Side-chain changes in an antibody Fv modelled against an XRE family regulator

The target was an XRE family transcriptional regulator from Desulfovibrionaceae.

Target sequence: MDDILLKLGKRIREFRKENGLSQSQLAEKAGLNDKYLGEVERGSNNISIKNLGQIAAALEVETFELLDGSHEYEVDRKELVQKLHKIIESASDEELCAIYGFASDIVN

Starting Fv, with heavy and light chains each numbered sequentially: VH: QVQLVESGGGLIQPGGSLRLSCAVSGFTISDNEMTWVRQAPGKGLEWVSVIFPTGRTNYADSVVGRFTISRDNSKNTLYLQMNSLRAEDTAVYYCASNDDDGDTPNGFHYWGQGTLVTVSS VL: DIQMTQSPSTLSASVGDRVTITCRASQSIDTRLAWYQQKPGKAPKLLIYDASKLQSGVPSRFSGSGSGTEFTLTISSLQPDDFATYYCQQLYGRPPYTFGQGTKVDIK

Predicted starting complex, target first:
């Protein structure tokens, strides 16, 4: 239980710093008290779902991103995009038309 | 004692690919913003890309879609995958990091020695 | 993106001179500015952060000032070790964290 609050507080701090916000600035943007936010980031306050939603909105992230500790799927997505990019770059005009047709049908 | 060591530079033809590595000791890369900065010969510094502790990334317009920043936290190593290389990508590539103790990013406190990438026919 | 413009591009000075380098931002960046020194074949070295704070181990003859859009790096009495190229960098909000084009300080 305490471990999950420490992880959550760390994630909130990471997203806050990524946005270039101080604790005071995030608290103001989220409509929360400075002390409360400091306690949340240190993992010493059991945050309510309502307040978590306000913090997520202020950080311009989804609530699940604050709870999700995984960093791996951005790497996997970008690697796949890069591999697709290489295929596209080496393809003939006829092959590009076929690839586009396939990709268009799949995405839709 | 903090140390950043870049490797993987070399001579490559236009359209080629290259992967740079930055081996880090003295701090945990997953806790820090990790950045690539490049410098073309005789030119100024150019910010290239960042990976945040959150795992989110950002790129300069000049490299977006061609370069991919990544990390292997178990090896404490930062990477830059460079695809579709062009002559204008010729530069010394540095990895850099801010100090973890700041409340917000305030400067790049740690730099590697750089690794040279030359893109030429 | 926030453009950073340094002036002058080059300057010639003698040991003992007071040297002033200016950096202008295309929009207000509050005090989110760093100064770096770079010597040929070496990585940049952080001198000043948050516009005016001296990095540990940097001689006190270096100082920074400014906020908003106008910033100044001053070397009060130039020493032989100070002949180098100087860069400013903005770290405002979210990336990109752009650099000025550099100022080369040469011996007169």
């Amino acid at each position: 239980m305490d471990d999950i609050l420490l992880k959550l507080g760390k994630r909130i701090r990471e997203f806050r710093k990524e946005n270039g916000l101080s604790q005071s600035q995030l608290a103001e943007k989220a409509g929360l008290n400075d002390k409360y936010l400091g306690e949340v980031e240190r993992g010493s306050n059991n945050i309510s779902i309502k307040n978590l939603g306000q913090i997520a909105a202020a950080l311009e992230v989804e609530t699940f991103e604050l709870l999700d500790g995984s960093h791996e799927y951005e790497v996997d997505r970008k690697e796949l995009v890069q591999k697709l990019h290489k295929i596209i770059e080496s393809a003939s005009d006829e092959e590009l038309c076929a690839i586009y047709g396939f990709a268009s049908d799949i995405v839709n | 004692q903090v140390q950043l060591v870049e490797s993987g530079g070399g001579l490559i033809q236009p359209g080629g690919s290259l992967r740079l590595s930055c081996a880090v000791s003295g701090f945990t890369i997953s806790d820090n913003e990790m950045t690539w900065v490049r410098q073309a010969p005789g030119k100024g510094l150019e910010w290239v890309s960042v990976i945040f502790p959150t795992g989110r990334t950002n790129y300069a317009d000049s490299v977006v879609g061609r370069f991919t920043i990544s990390r292997d936290n178990s090896k404490n190593t930062l990477y830059l995958q460079m695809n579709s290389l062009r002559a204008e990508d010729t530069a010394v590539y540095y990895c850099a990091s801010n100090d973890d103790d700041g409340d917000t990013p305030n400067g790049f406190h740690y730099w590697g020695q750089g690794t040279l990438v030359t893109v030429s026919s | 993106d926030i453009q950073m413009t340094q002036s002058p591009s080059t300057l010639s000075a003698s040991v003992g001179d007071r040297v002033t380098i200016t950096c202008r931002a295309s929009q207000s960046i509050d005090t989110r500015l760093a100064w770096y020194q770079q010597k040929p074949g070496k990585a940049p070295k952080l001198l000043i952060y948050d516009a005016s704070k001296l990095q540990s181990g940097v001689p006190s003859r270096f100082s920074g000032s400014g906020s908003g859009t106008e910033f100044t790096l001053t070397i009060s009495s130039l020493q032989p070790d100070d002949f180098a190229t100087y860069y400013c960098q903005q770290l405002y909000g979210r990336p990109p964290y752009t650099f000025g084009q550099g100022t080369k300080v040469d011996i007169k």

All structures and binding changes described here were computed by structure prediction, and none was measured.

In round 1, F to L at heavy position 52 was predicted to make the Fv bind far worse than the starting design, which was the first baseline. Heavy F52, in CDR-H2, had packed against target E18, whereas the leucine variant could not be placed reliably on the target. Leucine is also hydrophobic but is branched and smaller, which suggested that the flat ring mattered here. The change was discarded.

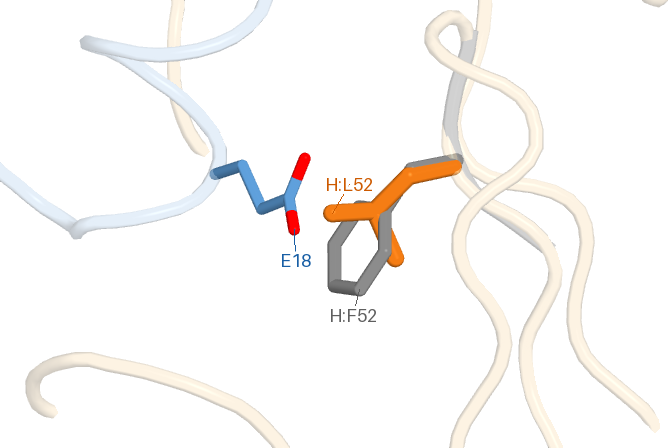
F to L at heavy position 52 near target E18, laid onto the baseline pose, with the old side chain gray, the new one orange and the target residue blue. Each close-up shows one of several predicted models, with close polar atoms joined by dashes; the text counts only contacts that most of the models share.

Round 2 combined F to S at heavy position 52, P to I at heavy 53 and G to K at heavy 55, giving a weaker predicted binder than the baseline. Heavy F52 and P53 had rested against target E18 and E14, respectively, while heavy G55 had no consistent partner. No dependable binding geometry emerged for the variant. Losing the ring or reshaping the loop by replacing proline and glycine could each have contributed. The baseline stood.

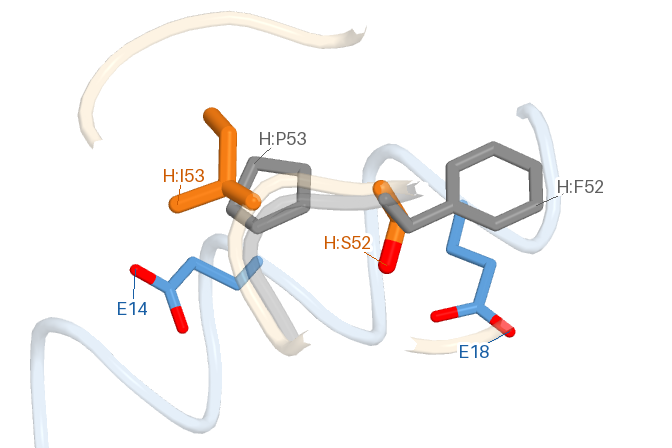
P to I at heavy position 53 and F to S at heavy 52, laid onto the baseline pose beside target E14 and E18.

In round 3, D to N at heavy position 31, Y to M at heavy 59 and G to E at light 93 left the baseline as by far the better predicted binder. Heavy D31 had formed a salt bridge with target K10, though it also lay near the like charge of target E14. Heavy Y59 had made no regular contact, and light G93 had grazed target E18, N19 and G20. The variant's placement was uncertain, so loss of the salt bridge and crowding by the new glutamate remained only possible causes. None of the changes was kept.

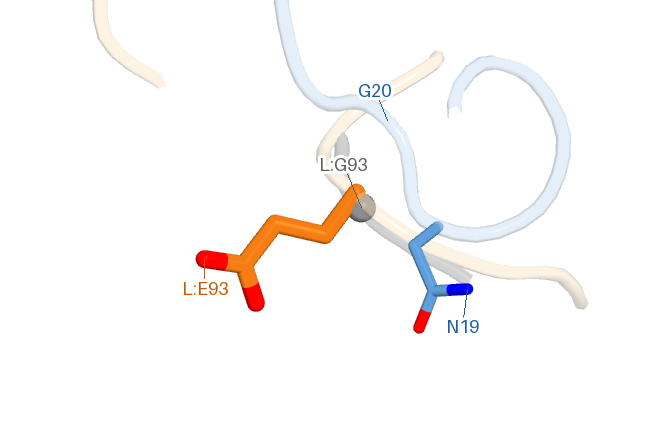
G to E at light position 93, superimposed on the baseline pose with target N19 and G20.

The round 4 variant, T to V at heavy position 104, was expected to bind more tightly than the baseline. In CDR-H3, the threonine had packed against target L21, and valine reached both L21 and S22. Valine has a similar shape but carries a methyl in place of the hydroxyl, which probably suited the neighboring leucine. The close approach between heavy D31 and target E14, both negative, also disappeared. This variant became the baseline.

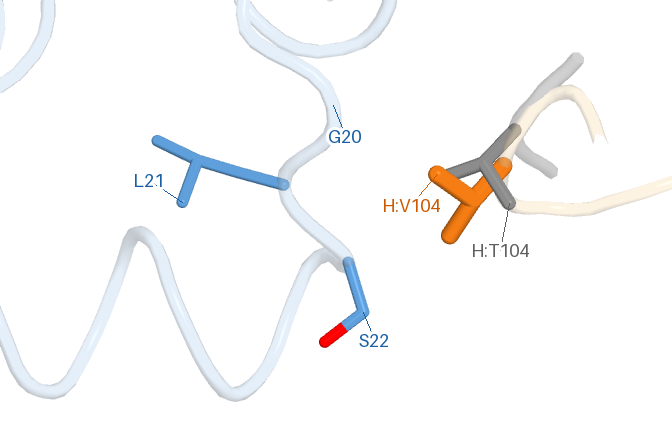
T to V at heavy position 104, with target G20, L21 and S22.

In round 5, T to I at heavy position 54, D to G at heavy 103 and P to S at heavy 105 greatly weakened predicted binding. Heavy T54 had lain against target E14 and F15 and hydrogen-bonded to E18. Heavy D103 had held target R16 through a salt bridge and a backbone hydrogen bond, packed against S22 and bonded to the backbone of Q23. Heavy P105 had only brushed target K17. The variant had no well-defined pose, plausibly because polar anchors were removed from two loops at once, and it was dropped.

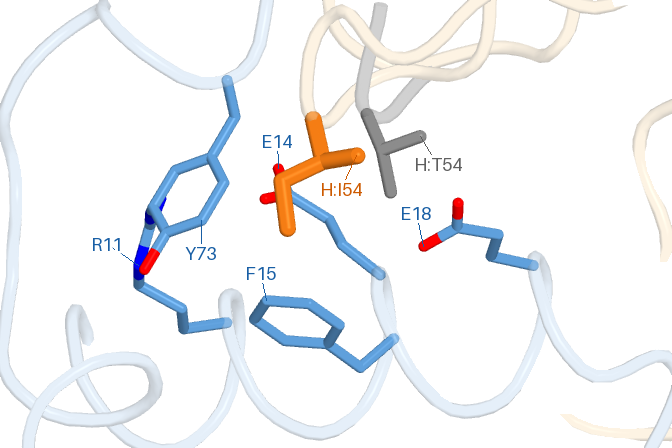
T to I at heavy position 54, with target R11, E14, F15, E18 and Y73.

In round 6, F to H at heavy position 52 did not appreciably alter predicted binding. Histidine packed against target E18 as phenylalanine had. Taken with the leucine result, this suggested that the position needed a flat aromatic ring more than hydrophobicity itself. The baseline kept heavy F52.

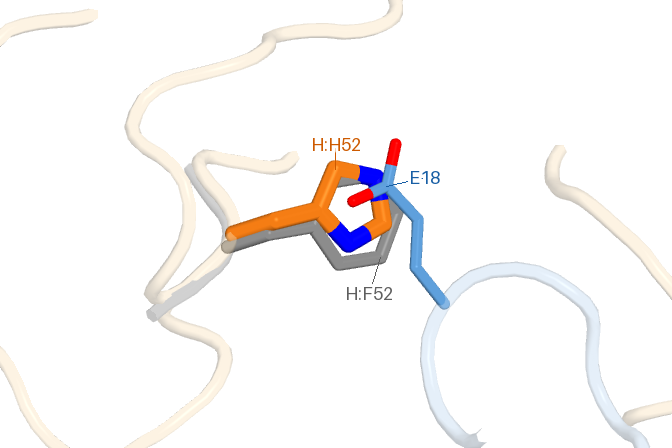
F to H at heavy position 52, beside target E18.

Given E to F at heavy position 33 in round 7, the Fv was predicted to bind better. The CDR-H1 glutamate had made only glancing contact with target K17, with no salt bridge despite the opposite charges. Phenylalanine packed against both K17 and E18, probably using the carbon-rich stems of these long charged residues as a nonpolar surface. A salt bridge between heavy R71 and target E72 was lost, but the net gain made this the new baseline.

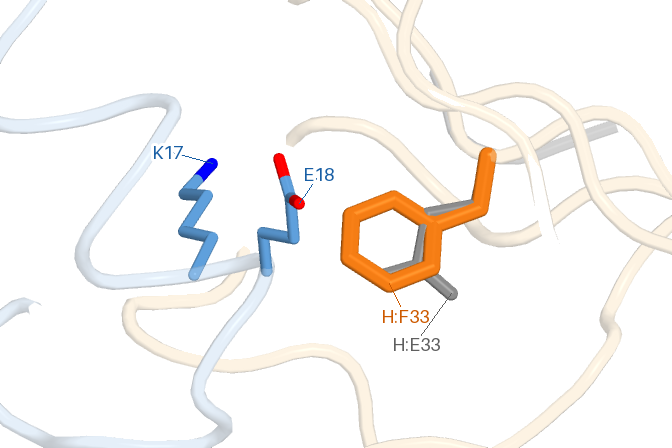
E to F at heavy position 33, with target K17 and E18.

Round 8, D to N at light position 30, yielded a weaker predicted binder than the baseline. Both side chains, in CDR-L1, only skimmed target Q25, so the contacts did not explain the decline. Since the two are nearly the same size, the negative charge may have been useful. Light D30 stayed.

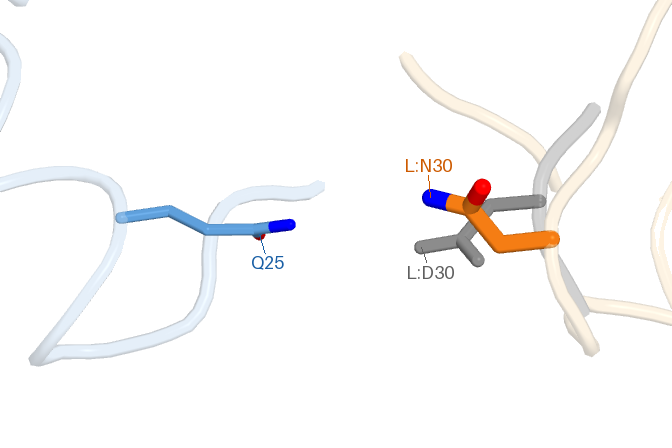
D to N at light position 30, beside target Q25.

With Y to L at light position 97 in round 9, the baseline remained the better predicted binder. The CDR-L3 tyrosine had lightly touched target E18, and leucine made no persistent contact. The larger ring may have filled space near E18 or supported the adjacent loops, although such slight contact was thin evidence for either. The tyrosine was retained.

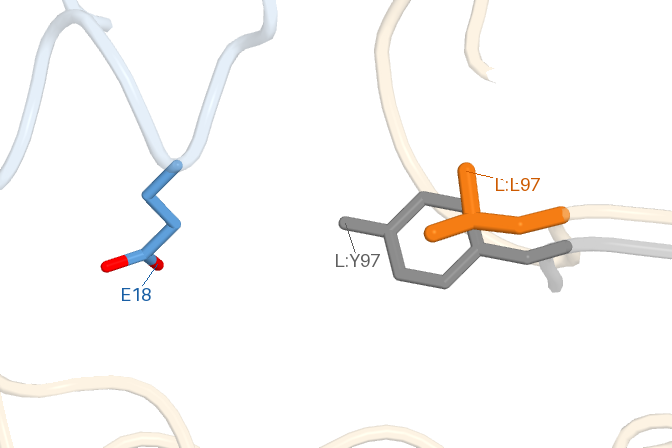
Y to L at light position 97, with target E18.

The round 10 variant, D to Y at heavy position 103, was expected to bind less tightly than the baseline. The aspartate's interactions with target R16, S22 and Q23 all vanished, leaving tyrosine in marginal contact with K17. Neighboring heavy G102 also lost its backbone hydrogen bond to target K17. A bulky neutral ring apparently fitted this polar site poorly and disturbed the loop around it. The change was not carried forward.

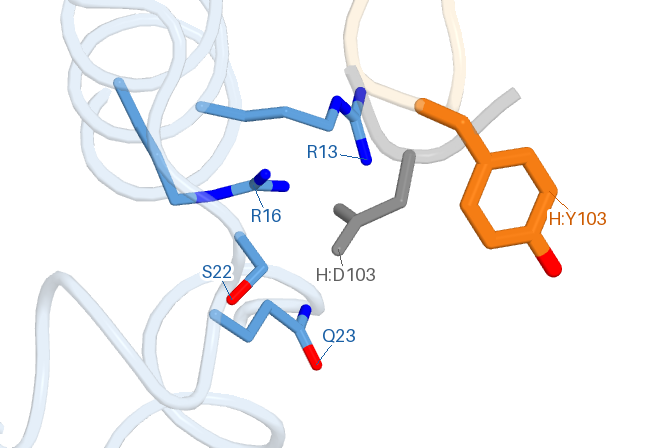
D to Y at heavy position 103, with target R13, R16, S22 and Q23.

In round 11, N to I at heavy position 98, D to N at heavy 100 and D to E at heavy 103 strengthened predicted binding. Heavy position 98 had no stable target contact before or after. Heavy N100 made a backbone hydrogen bond to target K17 where the aspartate had made a salt bridge. Heavy E103 preserved the backbone hydrogen bond to target R16, the packing against S22 and the bond to the Q23 backbone, but not the salt bridge with R16. The contacts therefore did not readily explain the gain, which might have reflected a better-seated CDR-H3 and could not be assigned to any single change. All three entered the baseline.

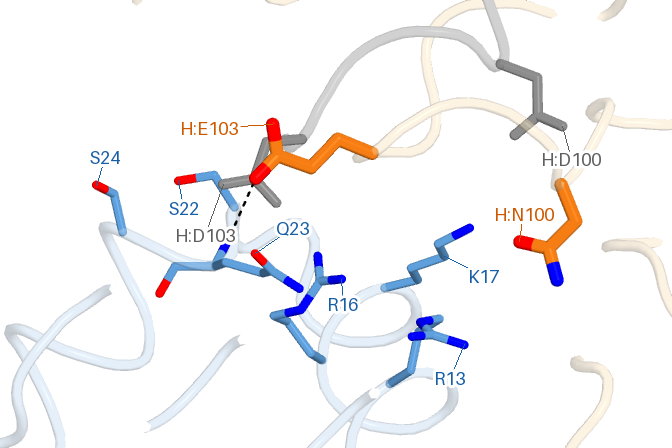
D to E at heavy position 103 and D to N at heavy 100, with target R13, R16, K17, S22, Q23 and S24.

In round 12, D to E at light position 30 boosted predicted binding. Aspartate had scarcely reached target Q25, whereas glutamate hydrogen-bonded to it. The extra methylene probably brought the carboxylate within range of the glutamine amide, consistent with the shorter asparagine having formed no such bond. Light E30 was carried forward.

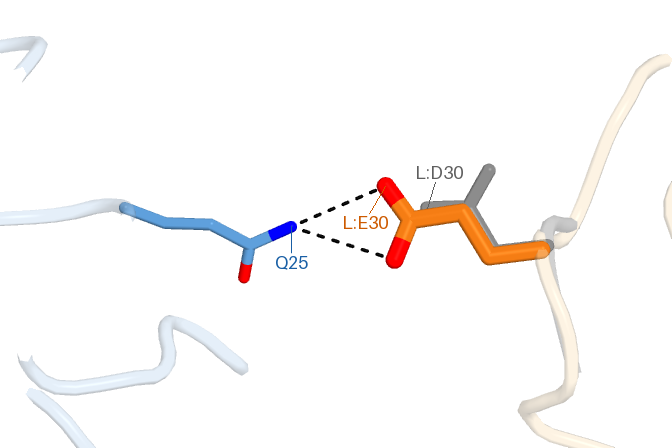
D to E at light position 30, beside target Q25.

Given P to D at heavy position 53, T to S at heavy 54 and D to Y at heavy 101 in round 13, the Fv was predicted to bind worse. Where proline had packed against target E14, aspartate put a negative charge near both E14 and E18. Serine kept the threonine's contact with target E14, its hydrogen bond to E18 and its backbone hydrogen bond to H71, but no longer packed against F15. Heavy position 101 grazed target K17 in both designs. Heavy R56 gained a salt bridge with target E14, but lost its packing against E18 and came near the positive R11. Charge repulsion and reduced packing were both plausible causes, though neither was isolated. The baseline was unchanged.

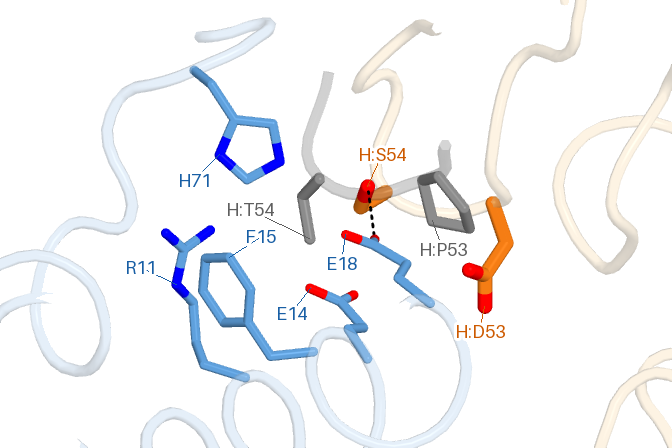
T to S at heavy position 54 and P to D at heavy 53, with target R11, E14, F15, E18 and H71.

Round 14, F to Y at heavy position 33, produced a weaker predicted binder than the baseline. Tyrosine still lay against target K17 and added a hydrogen bond to its backbone, but gave up the packing against E18. Elsewhere, heavy T54 gained packing against target E18, heavy P53 lost it against target E14, and heavy V104 traded target S22 for G20. Accommodating the hydroxyl seemed to shift the interface at a cost that the new bond did not repay. Heavy F33 was kept.

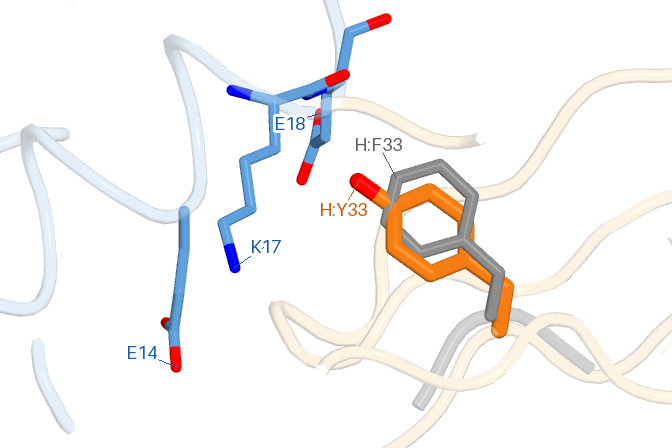
F to Y at heavy position 33, with target E14, K17 and E18.

With G to V at heavy position 55 in round 15, the baseline was roughly matched in predicted binding. Glycine had just brushed target H71, while valine packed against E72, and the salt bridge from heavy R71 to target E72 returned. These additions brought no clear benefit, perhaps because they lay at the margin of the site. The baseline kept its glycine.

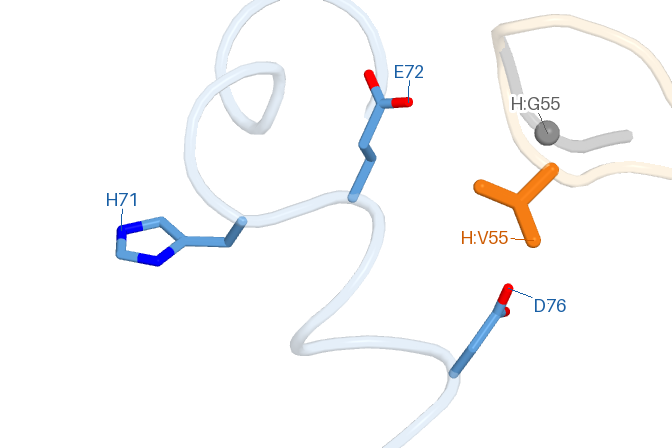
G to V at heavy position 55, with target H71, E72 and D76.

The round 16 variant, R to F at heavy position 56, was expected to bind far less tightly than the baseline. Arginine had packed against target F15 and E18 and formed a salt bridge with E18. Phenylalanine retained only the F15 contact. The ring could apparently stand in for the arginine stem against F15, but offered no positive charge to the glutamate. The change was rejected.

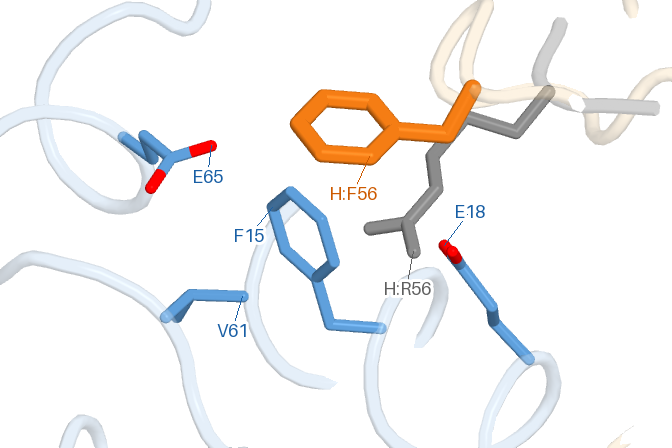
R to F at heavy position 56, with target F15, E18, V61 and E65.

In round 17, R to I at heavy position 56, D to T at heavy 101 and E to Y at heavy 103 sharply weakened predicted binding. In the baseline, heavy R56 had engaged target F15 and E18, heavy E103 had engaged target R16, S22 and Q23, and heavy D101 had skimmed target K17. The variant could not be positioned with confidence. The loss agreed with the earlier single changes at heavy 56 and 103, although each change's share was unknown. None was kept.

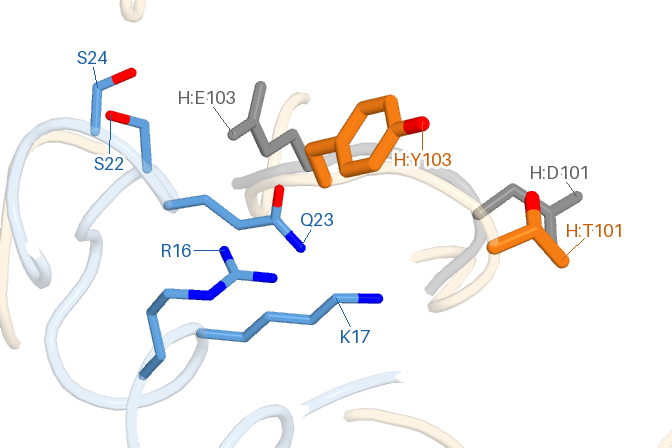
E to Y at heavy position 103 and D to T at heavy 101, with target R16, K17, S22, Q23 and S24.

The best design overall was the baseline established in round 12, which was predicted to bind far better than the starting Fv. Its heavy chain carried E to F at position 33, N to I at 98, D to N at 100, D to E at 103 and T to V at 104, and its light chain carried D to E at position 30. Its interface was modelled with confidence.

Final design: VH: QVQLVESGGGLIQPGGSLRLSCAVSGFTISDNFMTWVRQAPGKGLEWVSVIFPTGRTNYADSVVGRFTISRDNSKNTLYLQMNSLRAEDTAVYYCASIDNDGEVPNGFHYWGQGTLVTVSS VL: DIQMTQSPSTLSASVGDRVTITCRASQSIETRLAWYQQKPGKAPKLLIYDASKLQSGVPSRFSGSGSGTEFTLTISSLQPDDFATYYCQQLYGRPPYTFGQGTKVDIK

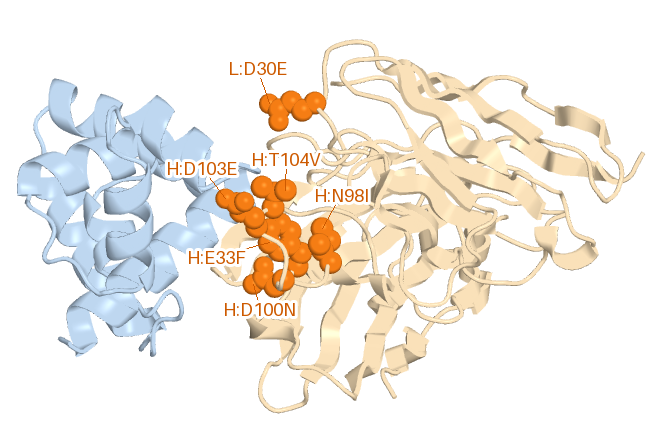
The whole final complex, with the target pale blue, the binder pale orange and the side chains that differ from the start shown as orange spheres.

Overall, the predictions favored a binder that covered the target helix from E14 to N19 and the adjoining stretch through Q25. Around target K17 and E18 they favored flat rings, with phenylalanine at heavy 33 and phenylalanine or histidine at heavy 52. Arginine at heavy 56 supplied both packing and a countercharge for target E18. Proline at heavy 53 and threonine at heavy 54 completed this patch, though they were changed only in combinations.

Along target R16, K17 and L21 to Q23, the favored CDR-H3 had backbone hydrogen bonds at heavy 100 and 102, an acidic residue at heavy 103 and a small nonpolar valine at heavy 104. The favored light chain had a glutamate at position 30 long enough to reach target Q25, and kept tyrosine at 97. Light R32 contacted target G20 and Q25, and light R94 contacted target N19, L59 and E60, but neither arginine was varied.

The predictions argued against leucine at heavy 52 or light 97, tyrosine at heavy 33 or 103, asparagine at light 30 and a nonpolar replacement for heavy R56. Less certainly, they disfavored an acid at heavy 53, next to target E14 and E18. An added hydrogen bond or salt bridge did not by itself ensure better predicted binding, and the favored designs kept their packing around target E18 intact.